The target is the bacterial ribosomal silencing factor RsfS.

Target sequence: MTSLDKAFALAQAALDKKAYDLVLLEVEHLSSVADYFIIATGRSDVQVQAIVRGIQERMEREKVRPLSVEGLPHAHWVVLDYDDVVVHVFFEAAREFYRLERNWVDAQEVELPEPIRSQAKDLRLSAASATG

Starting binder sequence: RYSPAIRPGIFKAMPLLAEAELSGGYSEEFAKKFEEIFSEVAEKDGLSLEEARRIVLEEVAQIVGLN

Computed backbone of the complex, before any changes:
């Protein structure tokens, strides 16, 4: 499994649990901790917990385990360390406060493959309507 | 790139920072929790406490945007 294949599987797992505003950033040569960041949002701390659990359960079926998971049980910002891919799951208020992706403007945003690209778009549109 | 002790130190410090900021700021309780992170990194990697604090906080600042 390449680093990018792992990143796509992690993104799919998060989207399957209704994570929204998901971005995948290539941070190789910019960051000392990973090749890719995934940044995603849950509506609440409870949904963040569900997203994190869903990611781990889905990846465990492929025998891929994280090196660490930090930020539980509060689940305002959870970091899943999958080695070359680091997943950041924020609850909505923390995502808005940190706006982590704005610090990584020099990183290339990786376009998700179908069907997860359409899934991510639908989740973003649904989240925007809910706040509307 | 970072050792197995430094990586979880960085990743523990980020959620802890969020808890401190979302609860209305830093307290002695949060300062103690940060020092526990730095102490664990220092012990496991054979670093001074000052060096562990510097490495963890510099990397957190890079990720969050306080470069």
């Amino acid at each position: 499994m390449t680093s990018l294949d792992k990143a796509f599987a992690l993104a799919q797992a998060a989207l399957d649990k209704k994570a929204y505003d998901l971005v995948l950033l290539e941070v190789e040569h910019l960051s000392s901790v990973a090749d890719y960041f995934i940044i995603a949002t849950g509506r609440s701390d409870v949904q963040v917990q569900a997203i994190v659990r869903g990611i781990q359960e889905r990846m465990e079926r492929e025998k891929v385990r994280p090196l660490s998971v930090e930020g539980l049980p509060h689940a305002h910002w959870v970091v899943l360390d999958y080695d070359d891919v680091v997943v950041h799951v924020f609850f909505e208020a923390a995502r808005e406060f940190y706006r982590l992706e704005r610090n990584w403007v020099d990183a290339q945003e990786v376009e998700l493959p179908e069907p997860i690209r359409s899934q991510a778009k639908d989740l973003r549109l649904s989240a925007a309507s809910a706040t509307g | 790139r970072y050792s197995p002790a430094i990586r979880p130190g960085i990743f523990k410090a980020m959620p802890l920072l969020a808890e401190a900021e979302l609860s209305g700021g830093y307290s002695e309780e949060f300062a103690k929790k940060f020092e526990e992170i730095f102490s664990e990194v220092a012990e496991k990697d054979g670093l001074s406490l000052e060096e562990a604090r510097r490495i963890v906080l510099e990397e957190v600042a890079q990720i969050v945007g306080l470069n």

Every structure and change in binding described here is predicted, not measured.

Does Met14Val strengthen the binder's hold on the target? No, predicted binding gets weaker. Met14, in the binder's first helix, lies against the target's Trp77 and Val79, and valine keeps only Trp77. A short side chain that branches next to the backbone probably cannot span this hydrophobic patch. The starting design remains the parent sequence, the best so far and the basis for the next step.

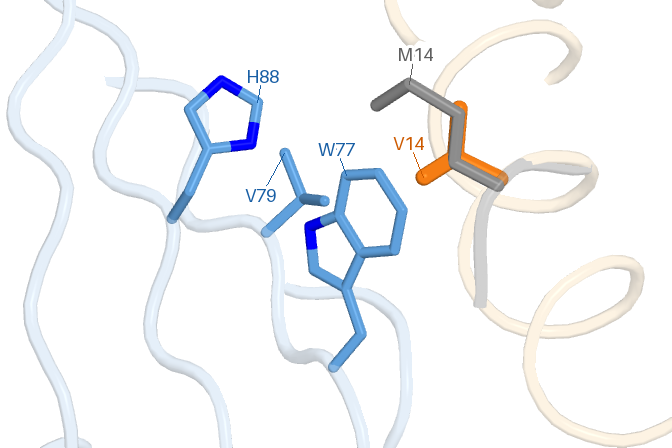
Met14Val beside the target's Trp77, Val79 and His88, with the old side chain gray, the new one orange and target residues blue. Only one of the repeated predictions is pictured each time, with dashes for its possible hydrogen bonds; the discussion ignores those that don't recur across predictions.

If we introduce Glu21Val and Leu22Met, should we expect the binder to improve? No, expect a decline. Valine keeps the first helix in contact with the target's Phe97 but cannot make glutamate's hydrogen bond to Tyr98. Methionine retains the target's Phe91 and trades His76 for Tyr98. Either mutation could be responsible, and neither is kept.

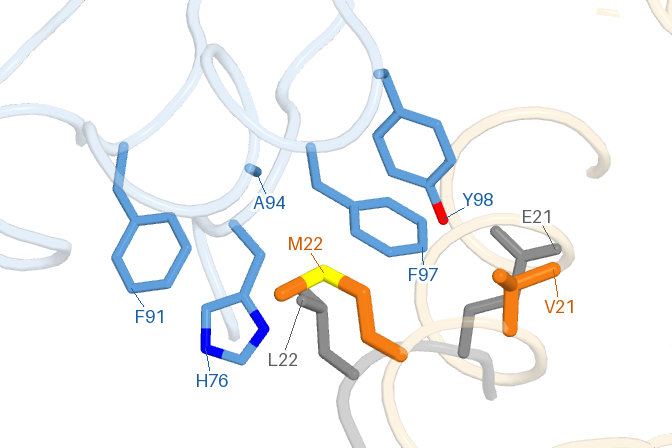
Glu21Val and Leu22Met with the target's His76, Phe91, Phe97 and Tyr98.

Is binding lost with Met14Thr and Glu59Gln? Yes, predicted binding declines, so the parent sequence stands. Like valine, threonine touches the target's Trp77 but misses Val79. In the binder's third helix, Glu59 rests against the target's Val33, whereas glutamine only brushes Ser32 and Val33. Poor reach at position 14 is a plausible cause, though both mutations may contribute.

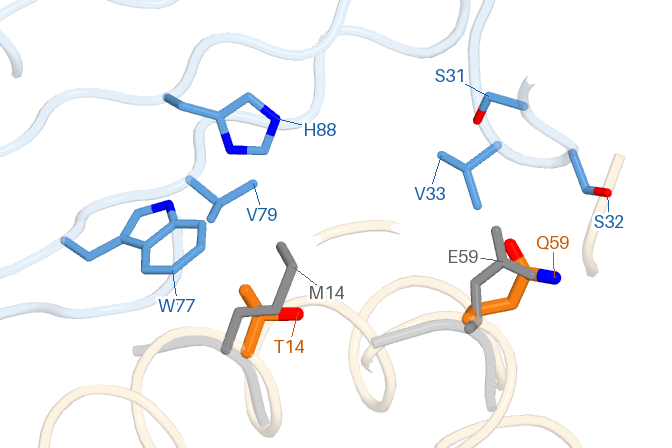
Met14Thr and Glu59Gln with the target's Ser32, Val33, Trp77 and Val79.

How does Arg1Ile alter the interaction with the target? The predicted interaction is diminished, and the mutation is dropped. At the binder's N-terminus, arginine and isoleucine alike only graze the target's Ser32, so the contacts do not explain the result.

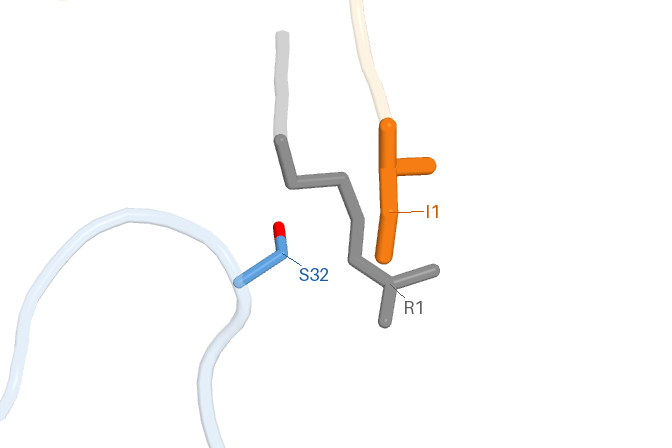
Arg1Ile near the target's Ser32, with the old binder laid onto the new pose.

If Arg7Tyr were the only difference from the parent sequence, would binding remain the same? No, it is predicted to fall sharply, and arginine stays. From the first helix, Arg7 forms a salt bridge with the target's Asp81 and hydrogen bonds to the backbone of Val33 and Asp83. Tyrosine gives these up, lying against Ser32 and Val33 and bonding to the Ser32 backbone. A bulky ring seems ill suited to this polar site.

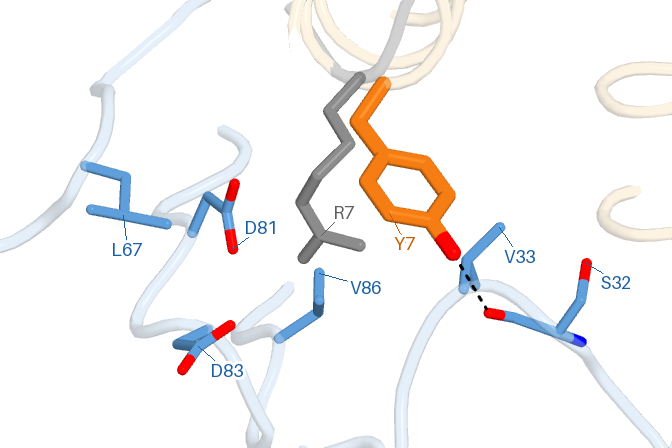
Arg7Tyr with the target's Ser32, Val33, Asp81 and Asp83.

Do Phe11Ile and Glu21Ile tighten the binder's grip? No, predicted binding gets much weaker, and both are discarded. Phe11, in the first helix, covers the target's Val33, Val79, Asp81 and Val86, and the smaller isoleucine loses Val33. Ile21 touches the target's Phe97 and Tyr98, but the hydrogen bonds to Tyr98 from Glu21 and the binder's Ala18 backbone disappear. Both sites may share the blame.

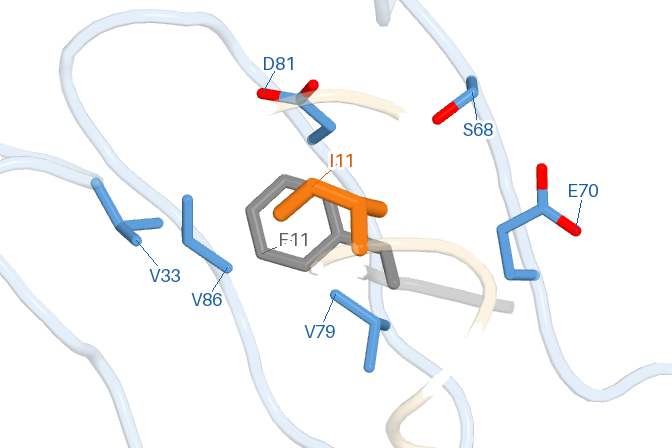
Phe11Ile with the target's Val33, Val79, Asp81 and Val86.

Should we expect Ala18Leu and Ser39Glu to improve the binder? Yes, improvement is expected, and both enter the parent sequence. Ala18, in the first helix, touches the target's Trp77 and Tyr98. Leucine loses the backbone hydrogen bond to Tyr98 but keeps both neighbors and also reaches His76 and Ala94. Position 39, in the second helix, has no lasting target contact either way. Filling the space among the aromatic rings is the likelier explanation, though this step does not isolate it.

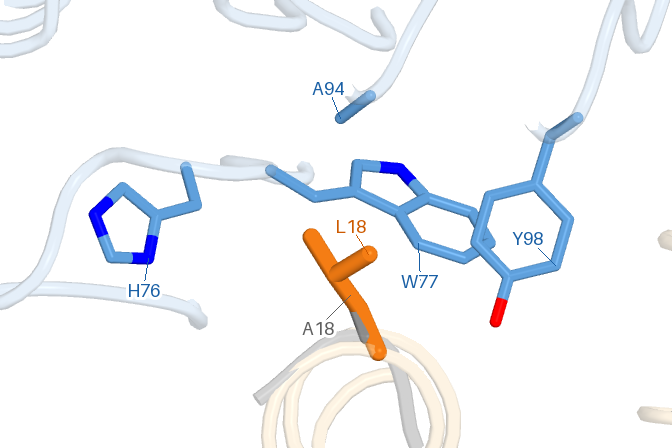
Ala18Leu among the target's His76, Trp77, Ala94 and Tyr98.

Is binding lost with Met14Leu? No, a gain is predicted, and leucine is carried forward. It touches the target's Trp77 and Val79 just as methionine does, so the contacts alone do not explain the gain. Leucine may offer enough reach with less flexibility to give up on binding.

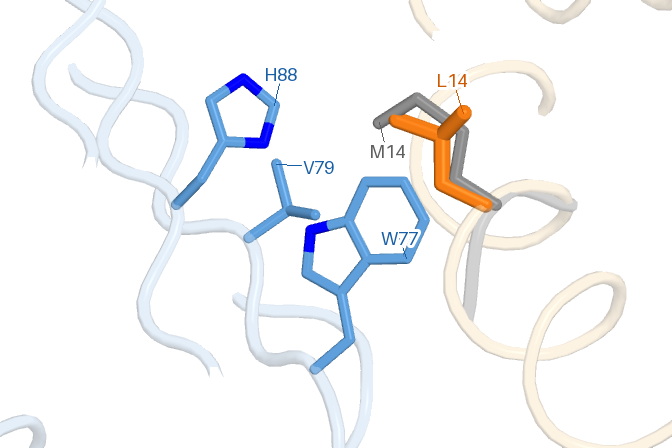
Met14Leu with the target's Trp77, Val79 and His88.

How do Pro8Lys and Asp45Ala change the interaction? The predicted interaction is enhanced, and both join the parent sequence. Pro8, early in the first helix, only skims the target's Ser68 and Glu70, while lysine forms a salt bridge with Glu70. Neither residue at position 45, in the second helix, holds a contact with the target. The charge pairing may help, but so might replacing a proline or removing a negative charge.

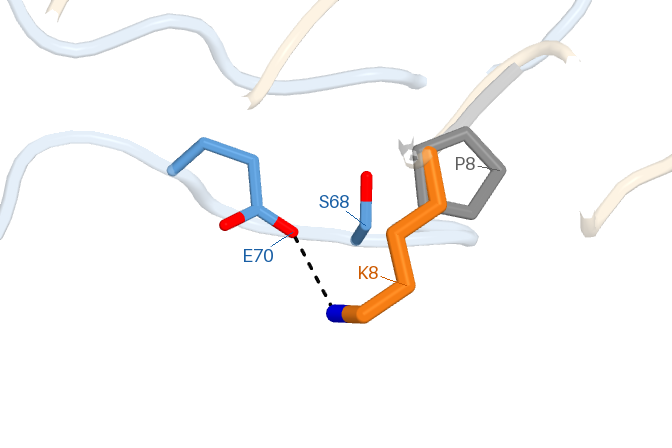
Pro8Lys beside the target's Ser68 and Glu70.

With only Phe11Tyr and Pro15Ile changed, would binding remain the same? No, it is predicted to decrease, and neither is adopted. Tyrosine gains the target's Glu70 and a hydrogen bond to Asp81 but loses Val33. One helical turn along, isoleucine keeps proline's contacts with the target's Glu70 and Gly71 and adds Trp77. Meanwhile, the binder's Arg7 loses its hydrogen bonds to the target backbone, so the new contacts may come at a neighbor's expense.

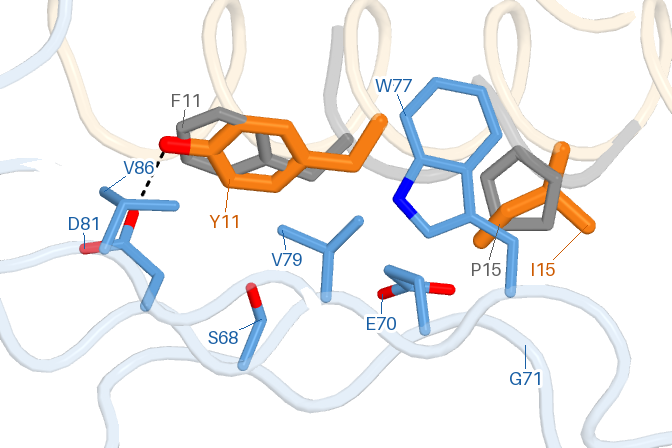
Phe11Tyr and Pro15Ile with the target's Glu70, Gly71, Trp77, Val79, Asp81 and Val86.

Does Arg7Asn strengthen the binder's hold? No, predicted binding stays roughly where it was, and the parent sequence is unchanged. Asparagine keeps the hydrogen bond to the target's Val33 backbone but leaves Asp81 and Asp83. The binder's Lys8 also exchanges its Glu70 salt bridge for contact with the target's Ser68. These salt bridges therefore look dispensable, and tyrosine's earlier cost may reflect its bulk or the lost Val33 bond more than the missing charge.

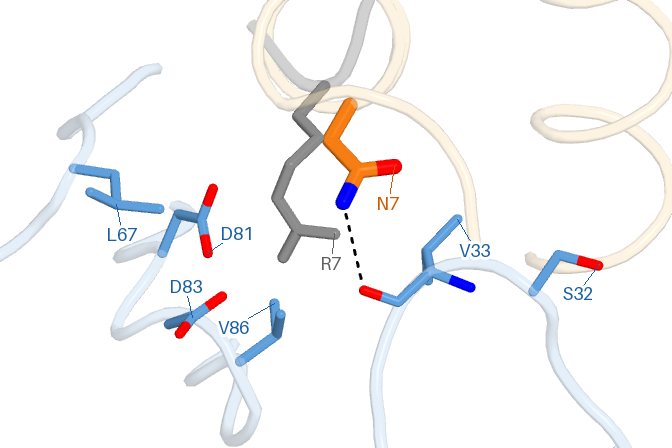
Arg7Asn with the target's Val33, Asp81 and Asp83.

If we introduce Arg7Phe and Phe11Leu, should we expect improvement? No, expect a steep decline, so both are set aside. The binder shifts on the target. Phe7 sits against the target's Val33, Ala34 and Phe37 with none of arginine's polar bonds, and Leu11 retains only Val86. The binder's Arg1 loses a salt bridge to the target's Asp35, and its Tyr2 leaves Ser32 and Val33. A ring at position 7 apparently does not substitute for one at 11.

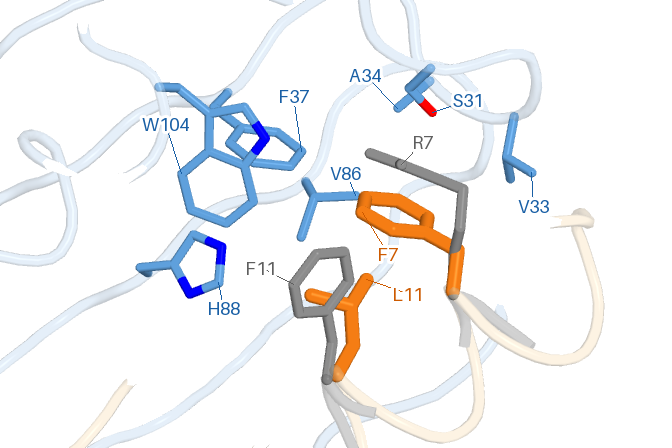
Arg7Phe and Phe11Leu with the target's Val33, Ala34, Phe37 and Val86, the old binder laid onto the new pose.

Is binding lost with Leu14Ile and Glu59Ser? Yes, predicted binding declines, and the parent sequence is retained. Isoleucine keeps the target's Trp77 and loses Val79, like valine and threonine, which also branch next to the backbone. Serine gives up Glu59's faint contact with the target's Ser32 and Val33. The recurring loss suggests that shape matters at position 14, although serine may add to the cost.

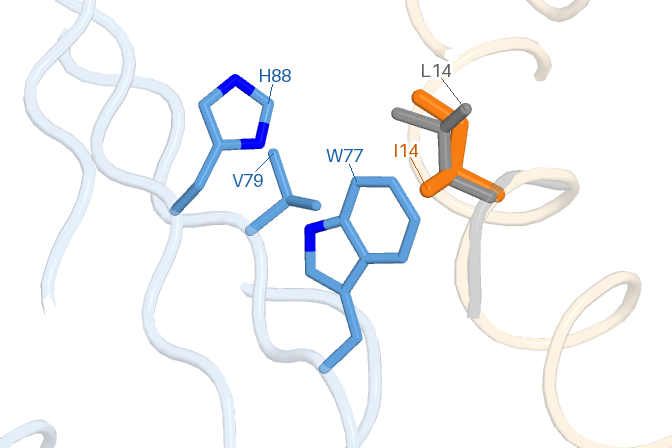
Leu14Ile with the target's Trp77, Val79 and His88.

What do Glu21Ala and Glu59Tyr do to the interaction? The predicted interaction is diminished, and neither is kept. Alanine still touches the target's Phe97. Tyr59 makes a hydrogen bond to the target's Ser32 and leans on Val33, but the binder's Tyr2 loses both residues. The new ring may simply displace an existing one, though the shorter side chain at 21 could matter too.

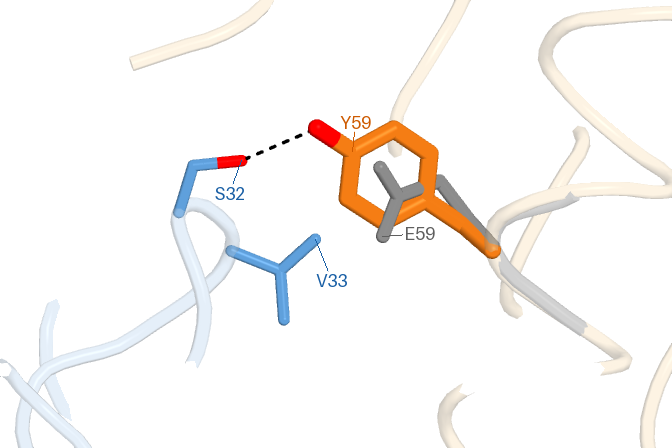
Glu59Tyr beside the target's Ser32 and Val33.

If Ile63Asn and Val64Leu were the only differences, would binding remain the same? No, it is predicted to decrease, leaving the parent sequence in place. In the third helix, asparagine keeps Ile63's backbone hydrogen bond to the target's Asn103 but loses the one to Trp104, along with the Leu100 contact. Leu64 preserves valine's contacts with the target's Trp77 and Tyr98 and adds a backbone bond to Asn103. Putting a polar group in place of a hydrophobic contact is a plausible cause, though leucine's extra bulk may contribute.

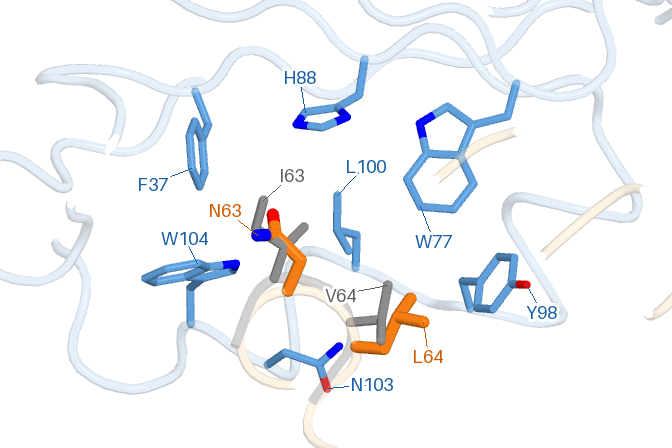
Ile63Asn and Val64Leu with the target's Trp77, Tyr98, Leu100, Asn103 and Trp104.

Do Arg7Asn and Gln62Asp strengthen binding? No, predicted binding is about level, and the parent sequence stays. Asn7 again bonds to the target's Val33 backbone. In the third helix, aspartate loses Gln62's hydrogen bond to the target's Leu30 backbone and its contact with Trp104, while its own backbone still bonds to Asn103. Since Arg7Asn alone makes little difference, the glutamine side chain seems to add little.

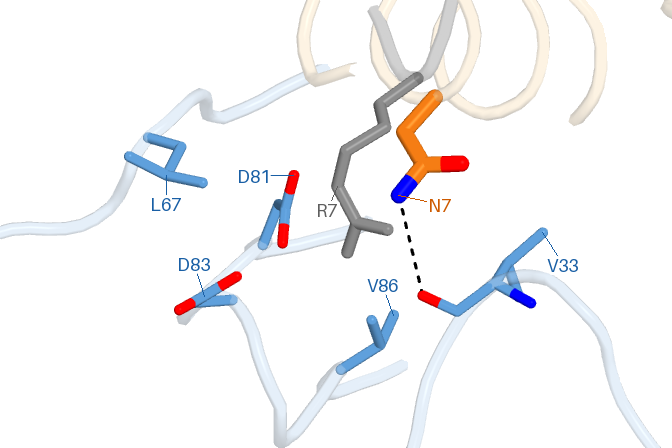
Arg7Asn with the target's Val33, Leu67, Asp81 and Asp83.

Should we expect a better binder from Phe11Leu and Leu14Met? No, expect a large decline, and both are rejected. Leu11 keeps the target's Val79, Asp81 and Val86 but loses Val33. Met14 retains Trp77 and Val79 and adds the target's His88. Methionine undoes an earlier gain, yet the size of the drop suggests that losing the phenylalanine ring matters as well.

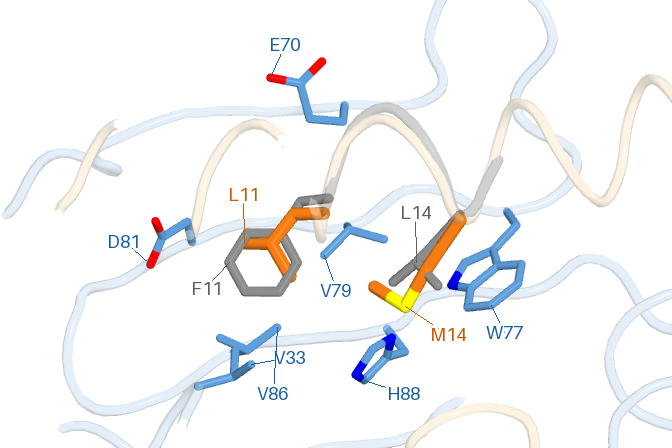
Phe11Leu and Leu14Met with the target's Val33, Trp77, Val79, Asp81, Val86 and His88.

Is binding lost with Ile10Pro? Yes, predicted binding declines, and isoleucine stays. Ile10 only brushes the target's Val33, and proline has no lasting contact. However, the binder's Arg7 loses its bond to the target's Asp83 backbone, and Lys8 its salt bridge to Glu70. Proline cannot donate a backbone hydrogen bond, so it may distort the helix that positions these neighbors.

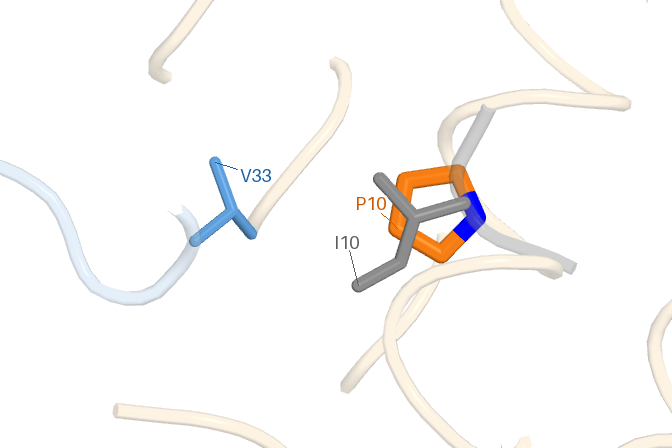
Ile10Pro near the target's Val33.

The best design overall carries Pro8Lys, Met14Leu, Ala18Leu, Ser39Glu and Asp45Ala. It is predicted to bind far better than the starting design, and its interface is modelled with confidence.

Final binder sequence: RYSPAIRKGIFKALPLLLEAELSGGYSEEFAKKFEEIFEEVAEKAGLSLEEARRIVLEEVAQIVGLN

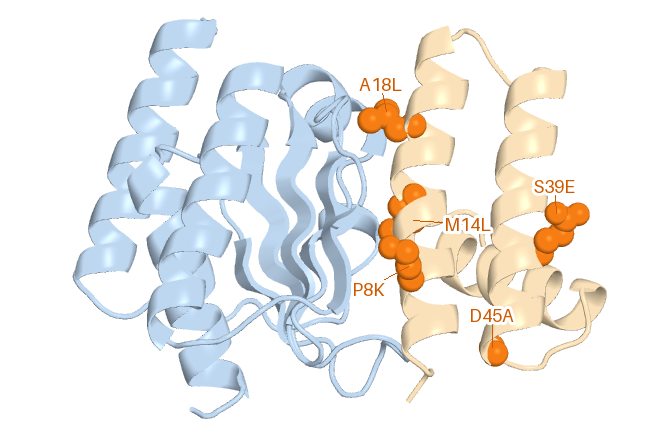
The whole final complex, with the target pale blue, the binder pale orange and the side chains that differ from the start as orange spheres.

For this target, the predictions favor a hydrophobic face along the binder's first helix. They prefer phenylalanine at 11 over the target's Val33, Val79 and Val86, leucine at 14 across Trp77 and Val79, and leucine at 18 among His76, Trp77, Ala94 and Tyr98. The evidence is cleanest at 14, since positions 11 and 18 change only alongside others. The binder's Ile63 and Val64 appear worth keeping for their hydrophobic contacts with the target's Leu100, Trp77 and Tyr98.

At the edge of the interface, the predictions favor a polar side chain at binder position 7, arginine or asparagine, that can bond to the target's Val33 backbone. Lysine at 8 suits the target's Glu70, though its salt bridge seems optional, and no design that replaces the binder's Arg1, Glu21 or Glu59 comes out ahead. The predictions argue against aromatic rings at 7, smaller side chains at 11, branching next to the backbone at 14, proline at 10, and new contacts won by displacing existing ones.